Designing a nanobody against an HI0074 family protein

How does a binder grip a surface where oily side chains lie among charged ones? That is the problem posed by this site on a bacterial nucleotidyltransferase substrate binding protein of the HI0074 family. The site is mostly helical, and its leucines, isoleucine and phenylalanines are interspersed with acidic and basic residues, so a partner has to cover nonpolar patches while accommodating the charges beside them.

The target sequence is: MIDPIPRWAYRFDNYHRALILLEEAINLDRPLSQLEKEGLIQRFEYTMELAWKTLKDYLESEGLVLEPITPRTIIRSAFEARIIHQGDTWQQALDARNRMAHTYNLATFERVLTEIRDHYFTAFKELDEFLAPRRLEIDPP

The starting nanobody is: QVQLQESGGGLVQAGGSLRLSCAASGSIDSFDIAGWYRQAPGKQREFVAISTALYNDYAGSVKGRFTISRDNAKNTVYLQMNSLEPEDTAVYYCNVLVGGRSYWGQGTQVTVSA

The predicted pose of the binder on its target:
């Protein structure tokens, strides 16, 4: 019988794996094909989705009442709780995700790729650094 | 299943060094995350160091003195402890995350004499 662990722990495990895959794409030591650029953007979007959902579950596990439940309010609550420190960068990452959902513009693609490499990945890694020790300490009953 | 065996603990004078090892047995590709925790008598277990594919990180009290490292080919994680202080006296536990499950070693005693 497997004992239950908190939902944020399961989401964090997926987030951590998504972050590794995103780093892999960022660190390719060559020009990316268009398909590879699209794949990097998809990895970014998936990582962003997991980030705010993991934060939601974590904040709830800590006893915080979250209303309204939106990516922006969750990120603000995480900043206020001092779980993340780059509040503006996180809001810009959300804006970038929303833009990529509605555009096929190559210039926008290139700009977002640059922003991921230069800014968003570091913010995502900061969240991972906060959660990983806390994830390891979860003991199955 | 994964079993962890710590080694390398012992008695050392203040200012000295020890290297802890934690070897995993079982058929695994690699640790997802590995870390070291410690528990002094009468205190709660506390975080010491963590290693992931993305980074290593440390508790503030040991930063600059302790170094975590991994040998994935041997499924082993290490803690190099330099400039040891009496306040570092504790049972040290390795902890790994593999396949969504956390595993703990049985601990190794580190005693730092003044």
């Amino acid at each position: 019988m497997i004992d239950p662990i908190p939902r944020w722990a399961y989401r964090f495990d997926n987030y951590h794996r998504a972050l590794i895959l995103l780093e892999e794409a960022i660190n390719l030591d060559r020009p990316l094909s268009q398909l590879e650029k699209e794949g990097l953007i998809q990895r970014f979007e998936y990582t962003m989705e997991l980030a705010w959902k993991t934060l939601k579950d974590y904040l709830e596990s800590e006893g915080l009442v979250l209303e309204p439940i939106t990516p922006r309010t969750i990120i603000r609550s995480a900043f206020e709780a001092r779980i993340i420190h780059q509040g503006d960068t996180w809001q810009q990452a959300l804006d970038a995700r929303n833009r990529m959902a509605h555009t096929y513009n190559l210039a926008t693609f290139e700009r977002v790729l640059t922003e991921i490499r230069d800014h968003y990945f570091t913010a995502f890694k900061e969240l991972d650094e906060f959660l990983a020790p806390r994830r390891l300490e979860i003991d199955p009953p | 299943q994964v079993q962890l065996q710590e080694s390398g603990g012992g008695l050392v004078q203040a200012g000295g060094s020890l290297r802890l090892s934690c070897a995993a047995s079982g058929s695994i590709d690699s640790f997802d995350i590995a870390g070291w925790y410690r528990q002094a008598p009468g205190k709660q277990r506390e975080f010491v160091a963590i290693s992931t594919a993305l980074y290593n990180d440390y508790a503030g009290s040991v930063k600059g003195r302790f170094t975590i490292s991994r040998d994935n080919a041997k499924n082993t994680v290490y803690l190099q402890m330099n400039s040891l202080e009496p306040e570092d006296t504790a049972v040290y536990y390795c902890n790994v995350l593999v396949g969504g499950r956390s595993y703990w070693g049985q601990g190794t005693q580190v005693t730092v004499s003044a």

All structures and binding effects here are computed, and would need experiments to confirm them. Numbering runs sequentially along each chain, without an antibody numbering scheme. Every substitution is in the binder, whose three variable loops are CDR1, CDR2 and CDR3. Each candidate is built on and compared with the working design, the best one so far.

What happens when S30K in CDR1 is combined with L97F in CDR3? The candidate ranks far lower, and the nanobody docks differently. Binder Leu97 rests against target Arg135, whereas Phe97 lies on target Leu59, Glu62, Leu64 and Ala81. Binder Ser30 has no steady partner, and Lys30 ends up near target Arg82, a like charge. This candidate cannot separate the two effects, and neither substitution is kept.

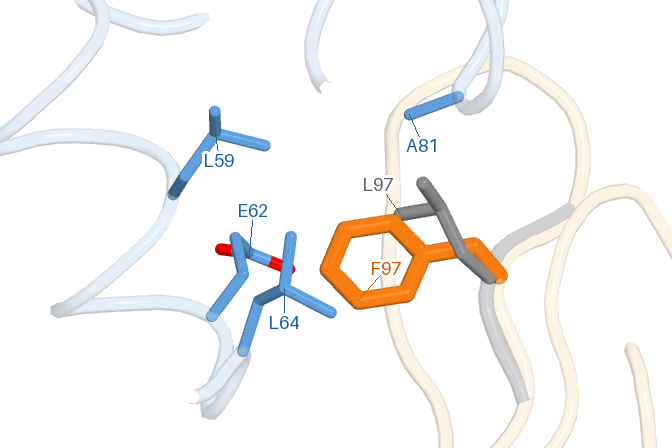
L97F near target Leu59, Glu62, Leu64 and Ala81, with the old binder laid onto the new pose; old side chains are gray, new ones orange and target residues blue. Each close-up shows one of several predicted models, with close polar atoms joined by dashes; some don't hold up in repeat predictions, and the text doesn't count them.

What does L97F do alone? It too underperforms badly in silico. The pose changes again, with the phenylalanine on the same patch around target Leu59 and Leu64, so this substitution is enough to displace the binder. The rigid ring may fit poorly where leucine meets target Arg135. The starting nanobody remains the working design.

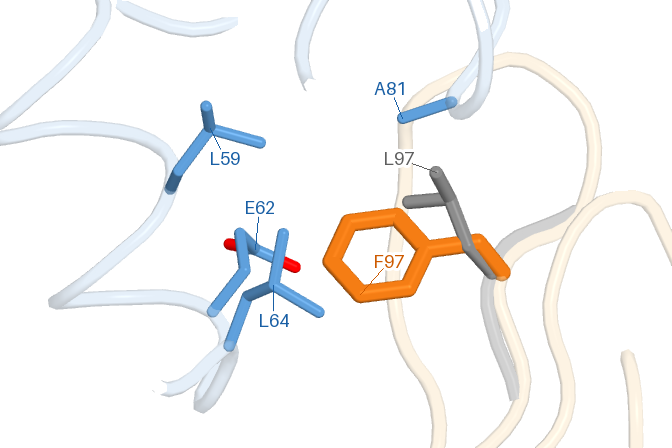
L97F with target Leu59, Glu62, Leu64 and Ala81, the old binder laid onto the new pose.

How do A53V and Y55R fare together in CDR2? The modelled interaction gets much weaker, and no reliable pose emerges. In the working design, binder Ala53 touches target Ile20, while binder Tyr55 lies across target Lys125, Asp128 and Glu129, hydrogen bonding to the backbone of both acids and to the Asp128 side chain. Arginine might seem a match for those acids, but it lacks tyrosine's ring, and valine may crowd Ile20. Either could be responsible, and both are dropped.

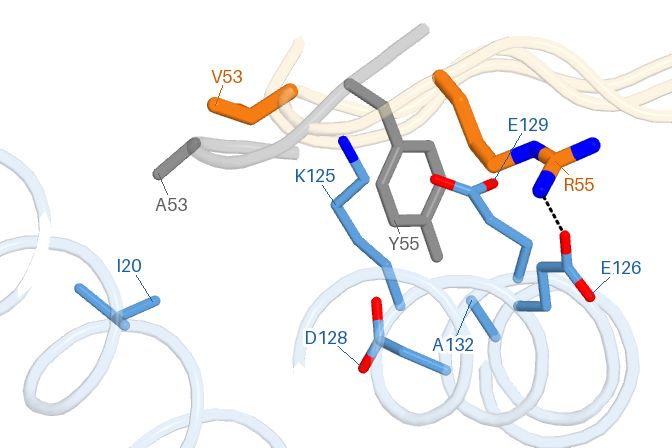
A53V and Y55R with target Ile20, Lys125, Asp128 and Glu129.

What comes of D57S, also in CDR2? This candidate outperforms the working design in silico. Both the aspartate and the serine only graze target Glu129, so the contacts offer little explanation. A reasonable inference is that removing a negative charge beside a glutamate relieves repulsion. D57S is carried forward.

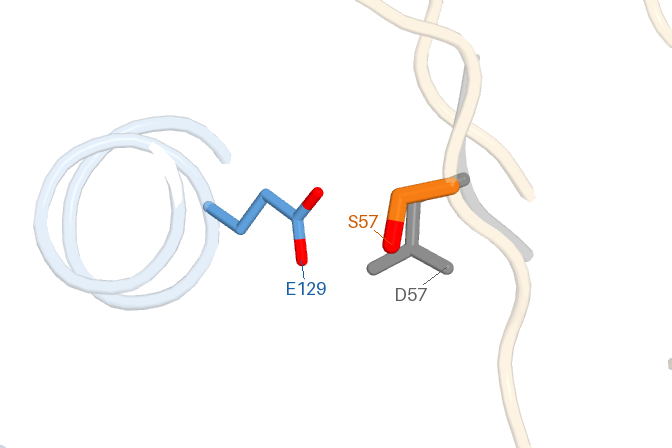
D57S beside target Glu129.

How does the design respond to S30K and A34M in CDR1? The modelled interaction gets stronger. Where binder Ser30 has no steady contact, Lys30 forms a salt bridge with target Glu24, and neighboring binder Phe31 now settles onto target Arg17, Ile20 and Leu21. Binder Ala34 only brushes target Leu136, and Met34 makes no lasting contact. The salt bridge is an appealing explanation, but methionine could contribute by shaping the loop. Both substitutions join D57S in the working design.

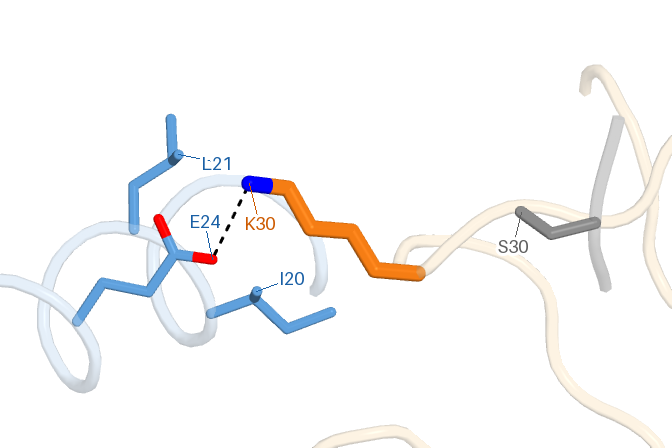
S30K with target Ile20, Leu21 and Glu24, the old binder laid onto the new pose.

What is the effect of shortening a CDR1 side chain with I33A? The candidate ranks far lower. Binder Ile33 spans target Phe12, His16 and Leu136, bridging sequence-distant parts of the site, while alanine reaches only Leu136. Binder Lys30 also loses its salt bridge, and binder Phe31 leaves target Arg17 and Ile20. A new salt bridge from binder Asp32 to target Arg17 does not compensate. Isoleucine appears to anchor the loop, and it stays.

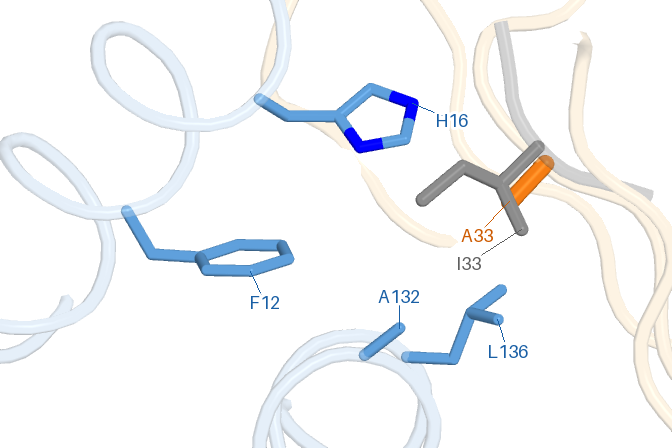
I33A with target Phe12, His16, Ala132 and Leu136.

Where do F31Y in CDR1 and L54I in CDR2 leave the design? It ranks about level. Binder Tyr31 keeps target Arg17 and Ile20 but gives up Leu21. Binder Ile54 keeps target Leu19, Ile20 and Glu23, though not the contact with Lys125 that Leu54 makes in the working design. Binder Ile50 also leaves target Ala132, and binder Ser57 loses a hydrogen bond it has acquired to target Glu129. These conservative changes seem to preserve enough packing, but neither is adopted.

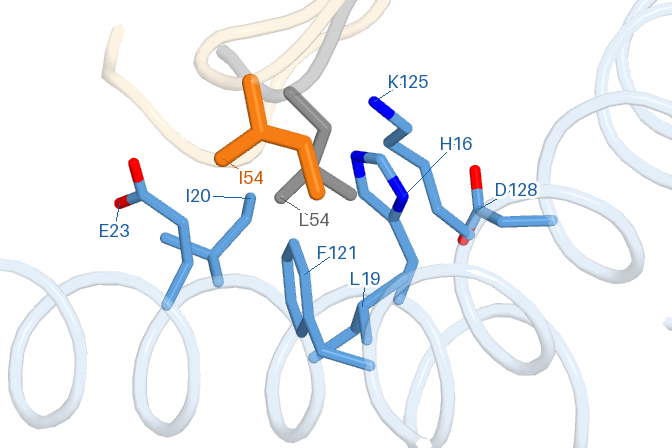
L54I with target Leu19, Ile20, Glu23 and Lys125.

What about F31P in CDR1 with G100L in CDR3? The pair underperforms in silico. Binder Pro31 has none of phenylalanine's steady contacts, the salt bridge from binder Lys30 to target Glu24 disappears, and binder Leu54 leaves target Lys125. Binder Leu100 retains glycine's backbone hydrogen bond to target Arg135 and adds packing against target Tyr10. Proline may distort CDR1, although its effect is not isolated. The working design is unchanged.

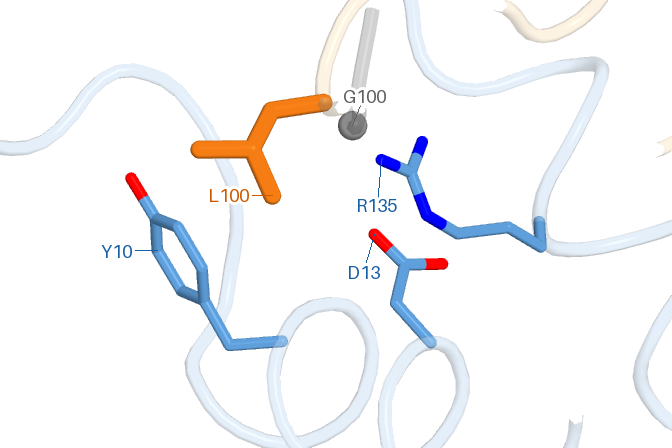
G100L with target Tyr10, Asp13 and Arg135.

How does I50K play out at the start of CDR2? The modelled interaction becomes much weaker. Binder Ile50 lies on target Ala132 and Pro133, and lysine touches both, plus Leu136. These partners are nonpolar, so the likely cost is placing a charge among them without a counter-charge. Binder Leu54 also parts from target Lys125, and binder Ser57 loses its hydrogen bond to target Glu129. Lysine is rejected.

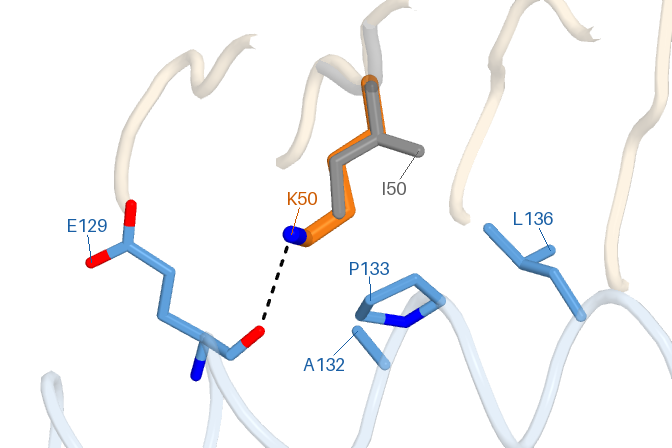
I50K with target Glu129, Ala132, Pro133 and Leu136.

And I50V at the same position? The modelled interaction is essentially unchanged. Valine gives up the packing on target Ala132 and Pro133 and only skims Leu136, while binder Leu97 loses a contact it has in the working design with that same leucine. Set beside lysine, this suggests that staying nonpolar matters more here than filling the space completely. Ile50 is retained.

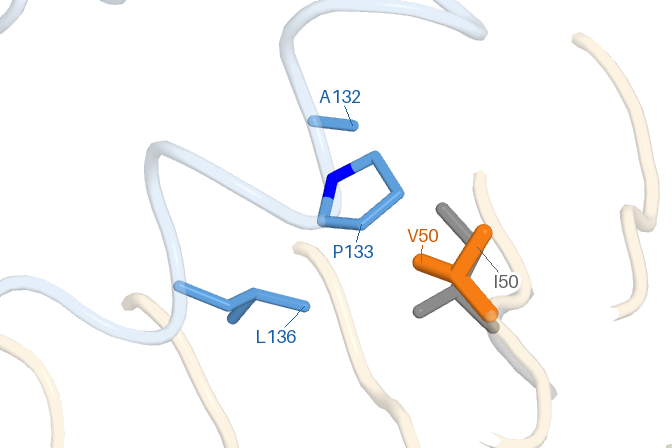
I50V with target Ala132, Pro133 and Leu136.

What does Y55V do in CDR2? It ranks lower. Valine still touches target Glu129, but loses tyrosine's packing on Lys125 and Asp128 along with all its hydrogen bonds. A short hydrocarbon side chain apparently cannot replace a ring that both covers this stretch of helix and carries a hydroxyl. The tyrosine stays.

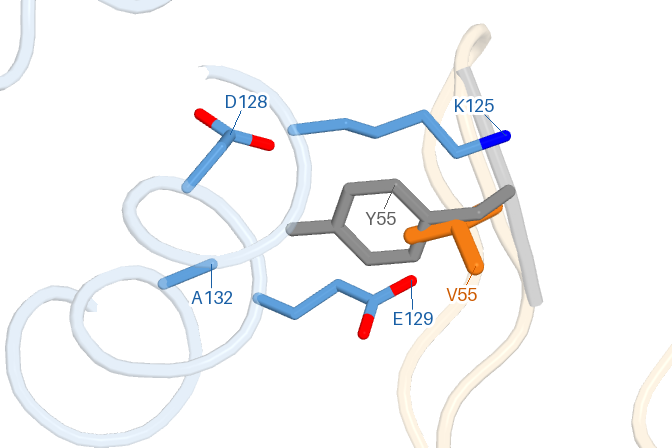
Y55V with target Lys125, Asp128, Glu129 and Ala132.

How do two glutamines compare, Y55Q in CDR2 and S102Q in CDR3? The modelled interaction gets weaker. Binder Gln55 touches target Lys125 and bonds to its backbone, but abandons Asp128 and Glu129, while binder Leu54 shifts from Lys125 to Asp128. Binder Gln102 keeps serine's hydrogen bond to the backbone of target Leu136, adds one to that of Ile138, and trades packing on Asp139 for Ile138 and Pro140. Losing tyrosine could explain the decline, as with valine, but Gln102 may share in it. Neither is kept.

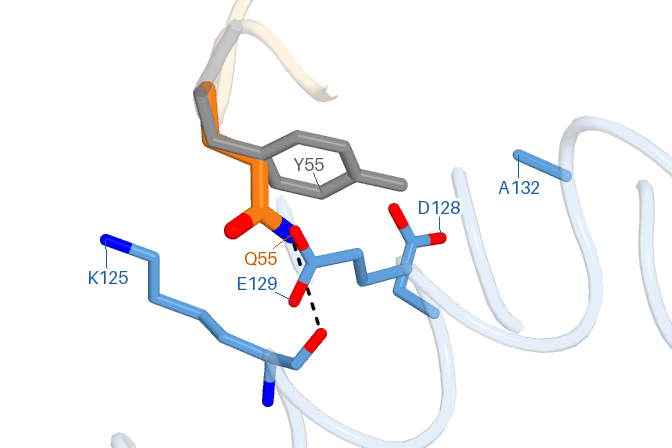
Y55Q with target Lys125, Asp128, Glu129 and Ala132.

What follows from L97D and G100N together in CDR3? The candidate ranks far lower and has no dependable pose. In the working design, binder Leu97 lies against target Arg135 and Leu136, and the backbone of binder Gly100 bonds to Arg135. Aspartate could in principle pair with arginine, but it removes a nonpolar surface that seems useful here. Asparagine's share is unknown, and both are discarded.

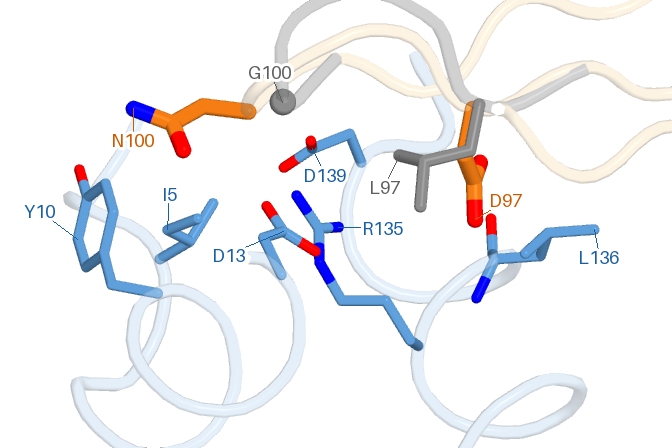
L97D and G100N laid onto the earlier design's pose, with target Asp13, Arg135, Leu136 and Asp139.

What is the result of K30A in CDR1 with L97I in CDR3? The candidate underperforms by a wide margin in silico. Binder Ala30 cannot form the salt bridge to target Glu24, and binder Leu54 loses target Lys125. Binder Ile97 still touches target Arg135 and Leu136, as leucine does. The missing salt bridge is the most visible cause, though isoleucine's different branching could also matter. Lys30 and Leu97 remain.

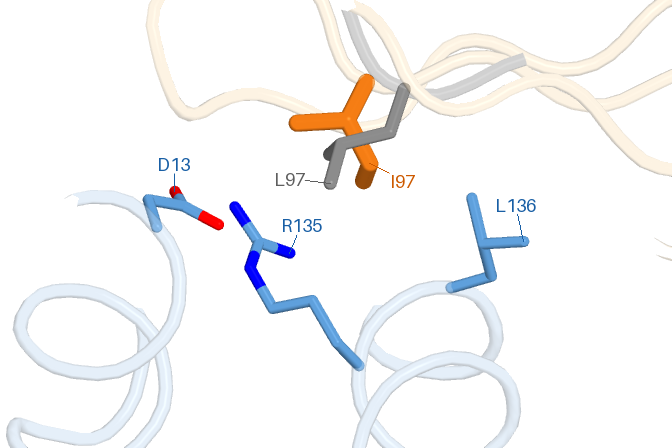
L97I with target Asp13, Arg135 and Leu136.

How do L54R in CDR2 and G100Y in CDR3 perform? The modelled interaction gets much weaker, despite many new contacts. Binder Arg54 forms salt bridges with target Glu23 and Glu24 but loses leucine's packing on Leu19 and Lys125. Binder Tyr100 keeps the backbone bond to target Arg135, touches Asp13, and hydrogen bonds to Asn14 and Arg17. Binder Arg45 also pairs with target Asp139.

Meanwhile, binder Ala53 leaves target Ile20, binder Tyr55 loses its bond to the backbone of target Glu129, and binder Ser57 loses its bond to that residue too. The new polar contacts may come at the expense of a well-seated CDR2. Neither substitution can be singled out, and neither is carried forward.

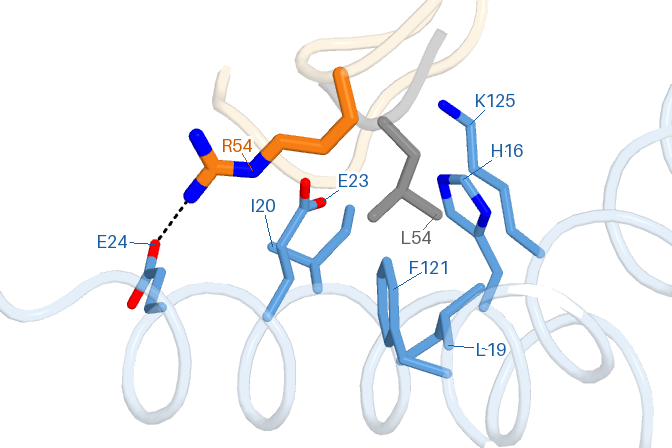
L54R with target Leu19, Ile20, Glu23, Glu24 and Lys125.

What does S102F bring to CDR3? It ranks far lower. Phenylalanine spreads over target Leu136, Ile138, Asp139 and Pro140, but cannot make serine's hydrogen bond to the Leu136 backbone. Binder Leu54 also loses target Lys125. The ring may cover a backbone polar group while leaving it unsatisfied, or simply be too bulky. Serine is retained.

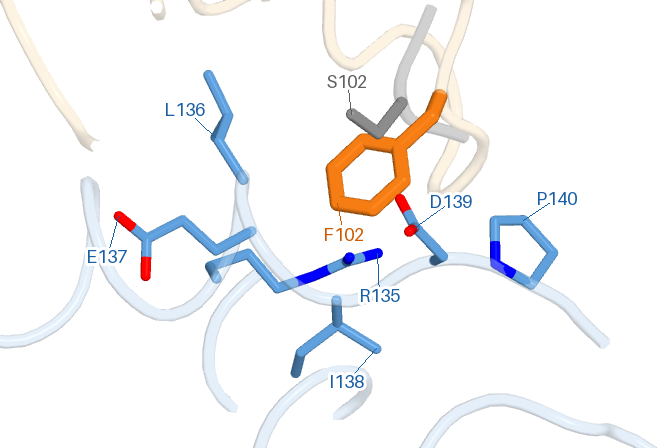
S102F with target Leu136, Ile138, Asp139 and Pro140.

What happens with F31H in CDR1? It performs about the same in silico. Binder His31 keeps phenylalanine's contact with target Ile20 but not those with Arg17 and Leu21. Tyrosine also keeps Ile20 and proline does not, so a ring reaching that residue may be sufficient. The working design keeps Phe31.

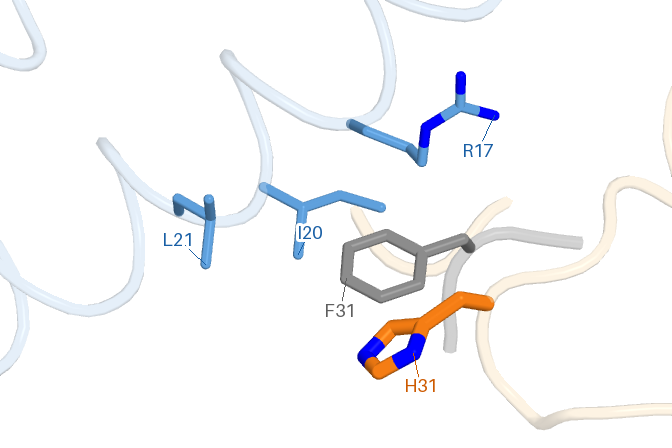
F31H with target Arg17, Ile20 and Leu21.

How does S57D in CDR2 combine with L97W in CDR3? The modelled interaction weakens sharply, leaving no trustworthy pose. Aspartate restores a negative charge where binder Ser57 hydrogen bonds to target Glu129, and tryptophan puts a large ring where binder Leu97 meets target Arg135 and Leu136. The starting nanobody docks with Asp57, whereas Phe97 displaces it, so tryptophan is the likelier disruptor, though it is not tested alone. Both are dropped.

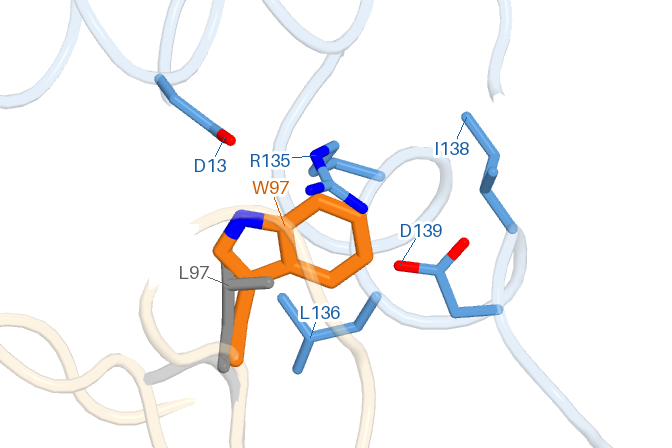
L97W laid onto the earlier design's pose, with target Arg135, Leu136, Ile138 and Asp139.

Which design comes out best overall? The one carrying S30K, A34M and D57S ranks far higher than the starting nanobody, and its interface is predicted with confidence.

Its sequence is: QVQLQESGGGLVQAGGSLRLSCAASGSIDKFDIMGWYRQAPGKQREFVAISTALYNSYAGSVKGRFTISRDNAKNTVYLQMNSLEPEDTAVYYCNVLVGGRSYWGQGTQVTVSA

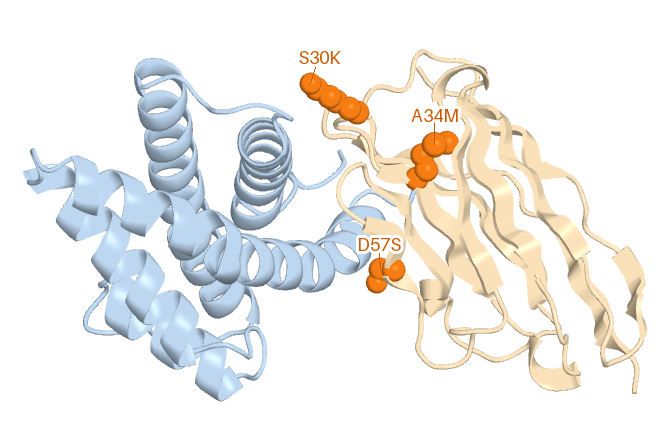
The final complex, with the target pale blue, the binder pale orange and side chains that differ from the start as orange spheres.

What does this target want from a binder? The predictions favor a nonpolar center around target Leu136, with binder Ile33 bridging to target Phe12 and His16, and binder Leu97 against target Arg135. Binder position 50 suits isoleucine or valine. Framework residues Tyr37, Phe47 and Trp104 of the binder cover target Pro133 to Pro140, although their importance is untested.

Around that center, the predictions favor binder Tyr55 across target Lys125, Asp128 and Glu129, a small neutral serine at 57, and Ser102 bonding to the backbone of target Leu136. Binder Lys30 opposite target Glu24 is favored in company with Met34. Binder position 31 accepts several aromatic rings against target Ile20, and leucine or isoleucine at 54 can cover target Leu19 and Ile20.

The predictions argue against shrinking binder position 33 to alanine, placing lysine at 50 or an acid at 57, replacing Tyr55, and putting a large ring at 97 or 102. Added contacts alone do not ensure stronger predicted binding, especially when they displace existing packing or hydrogen bonds.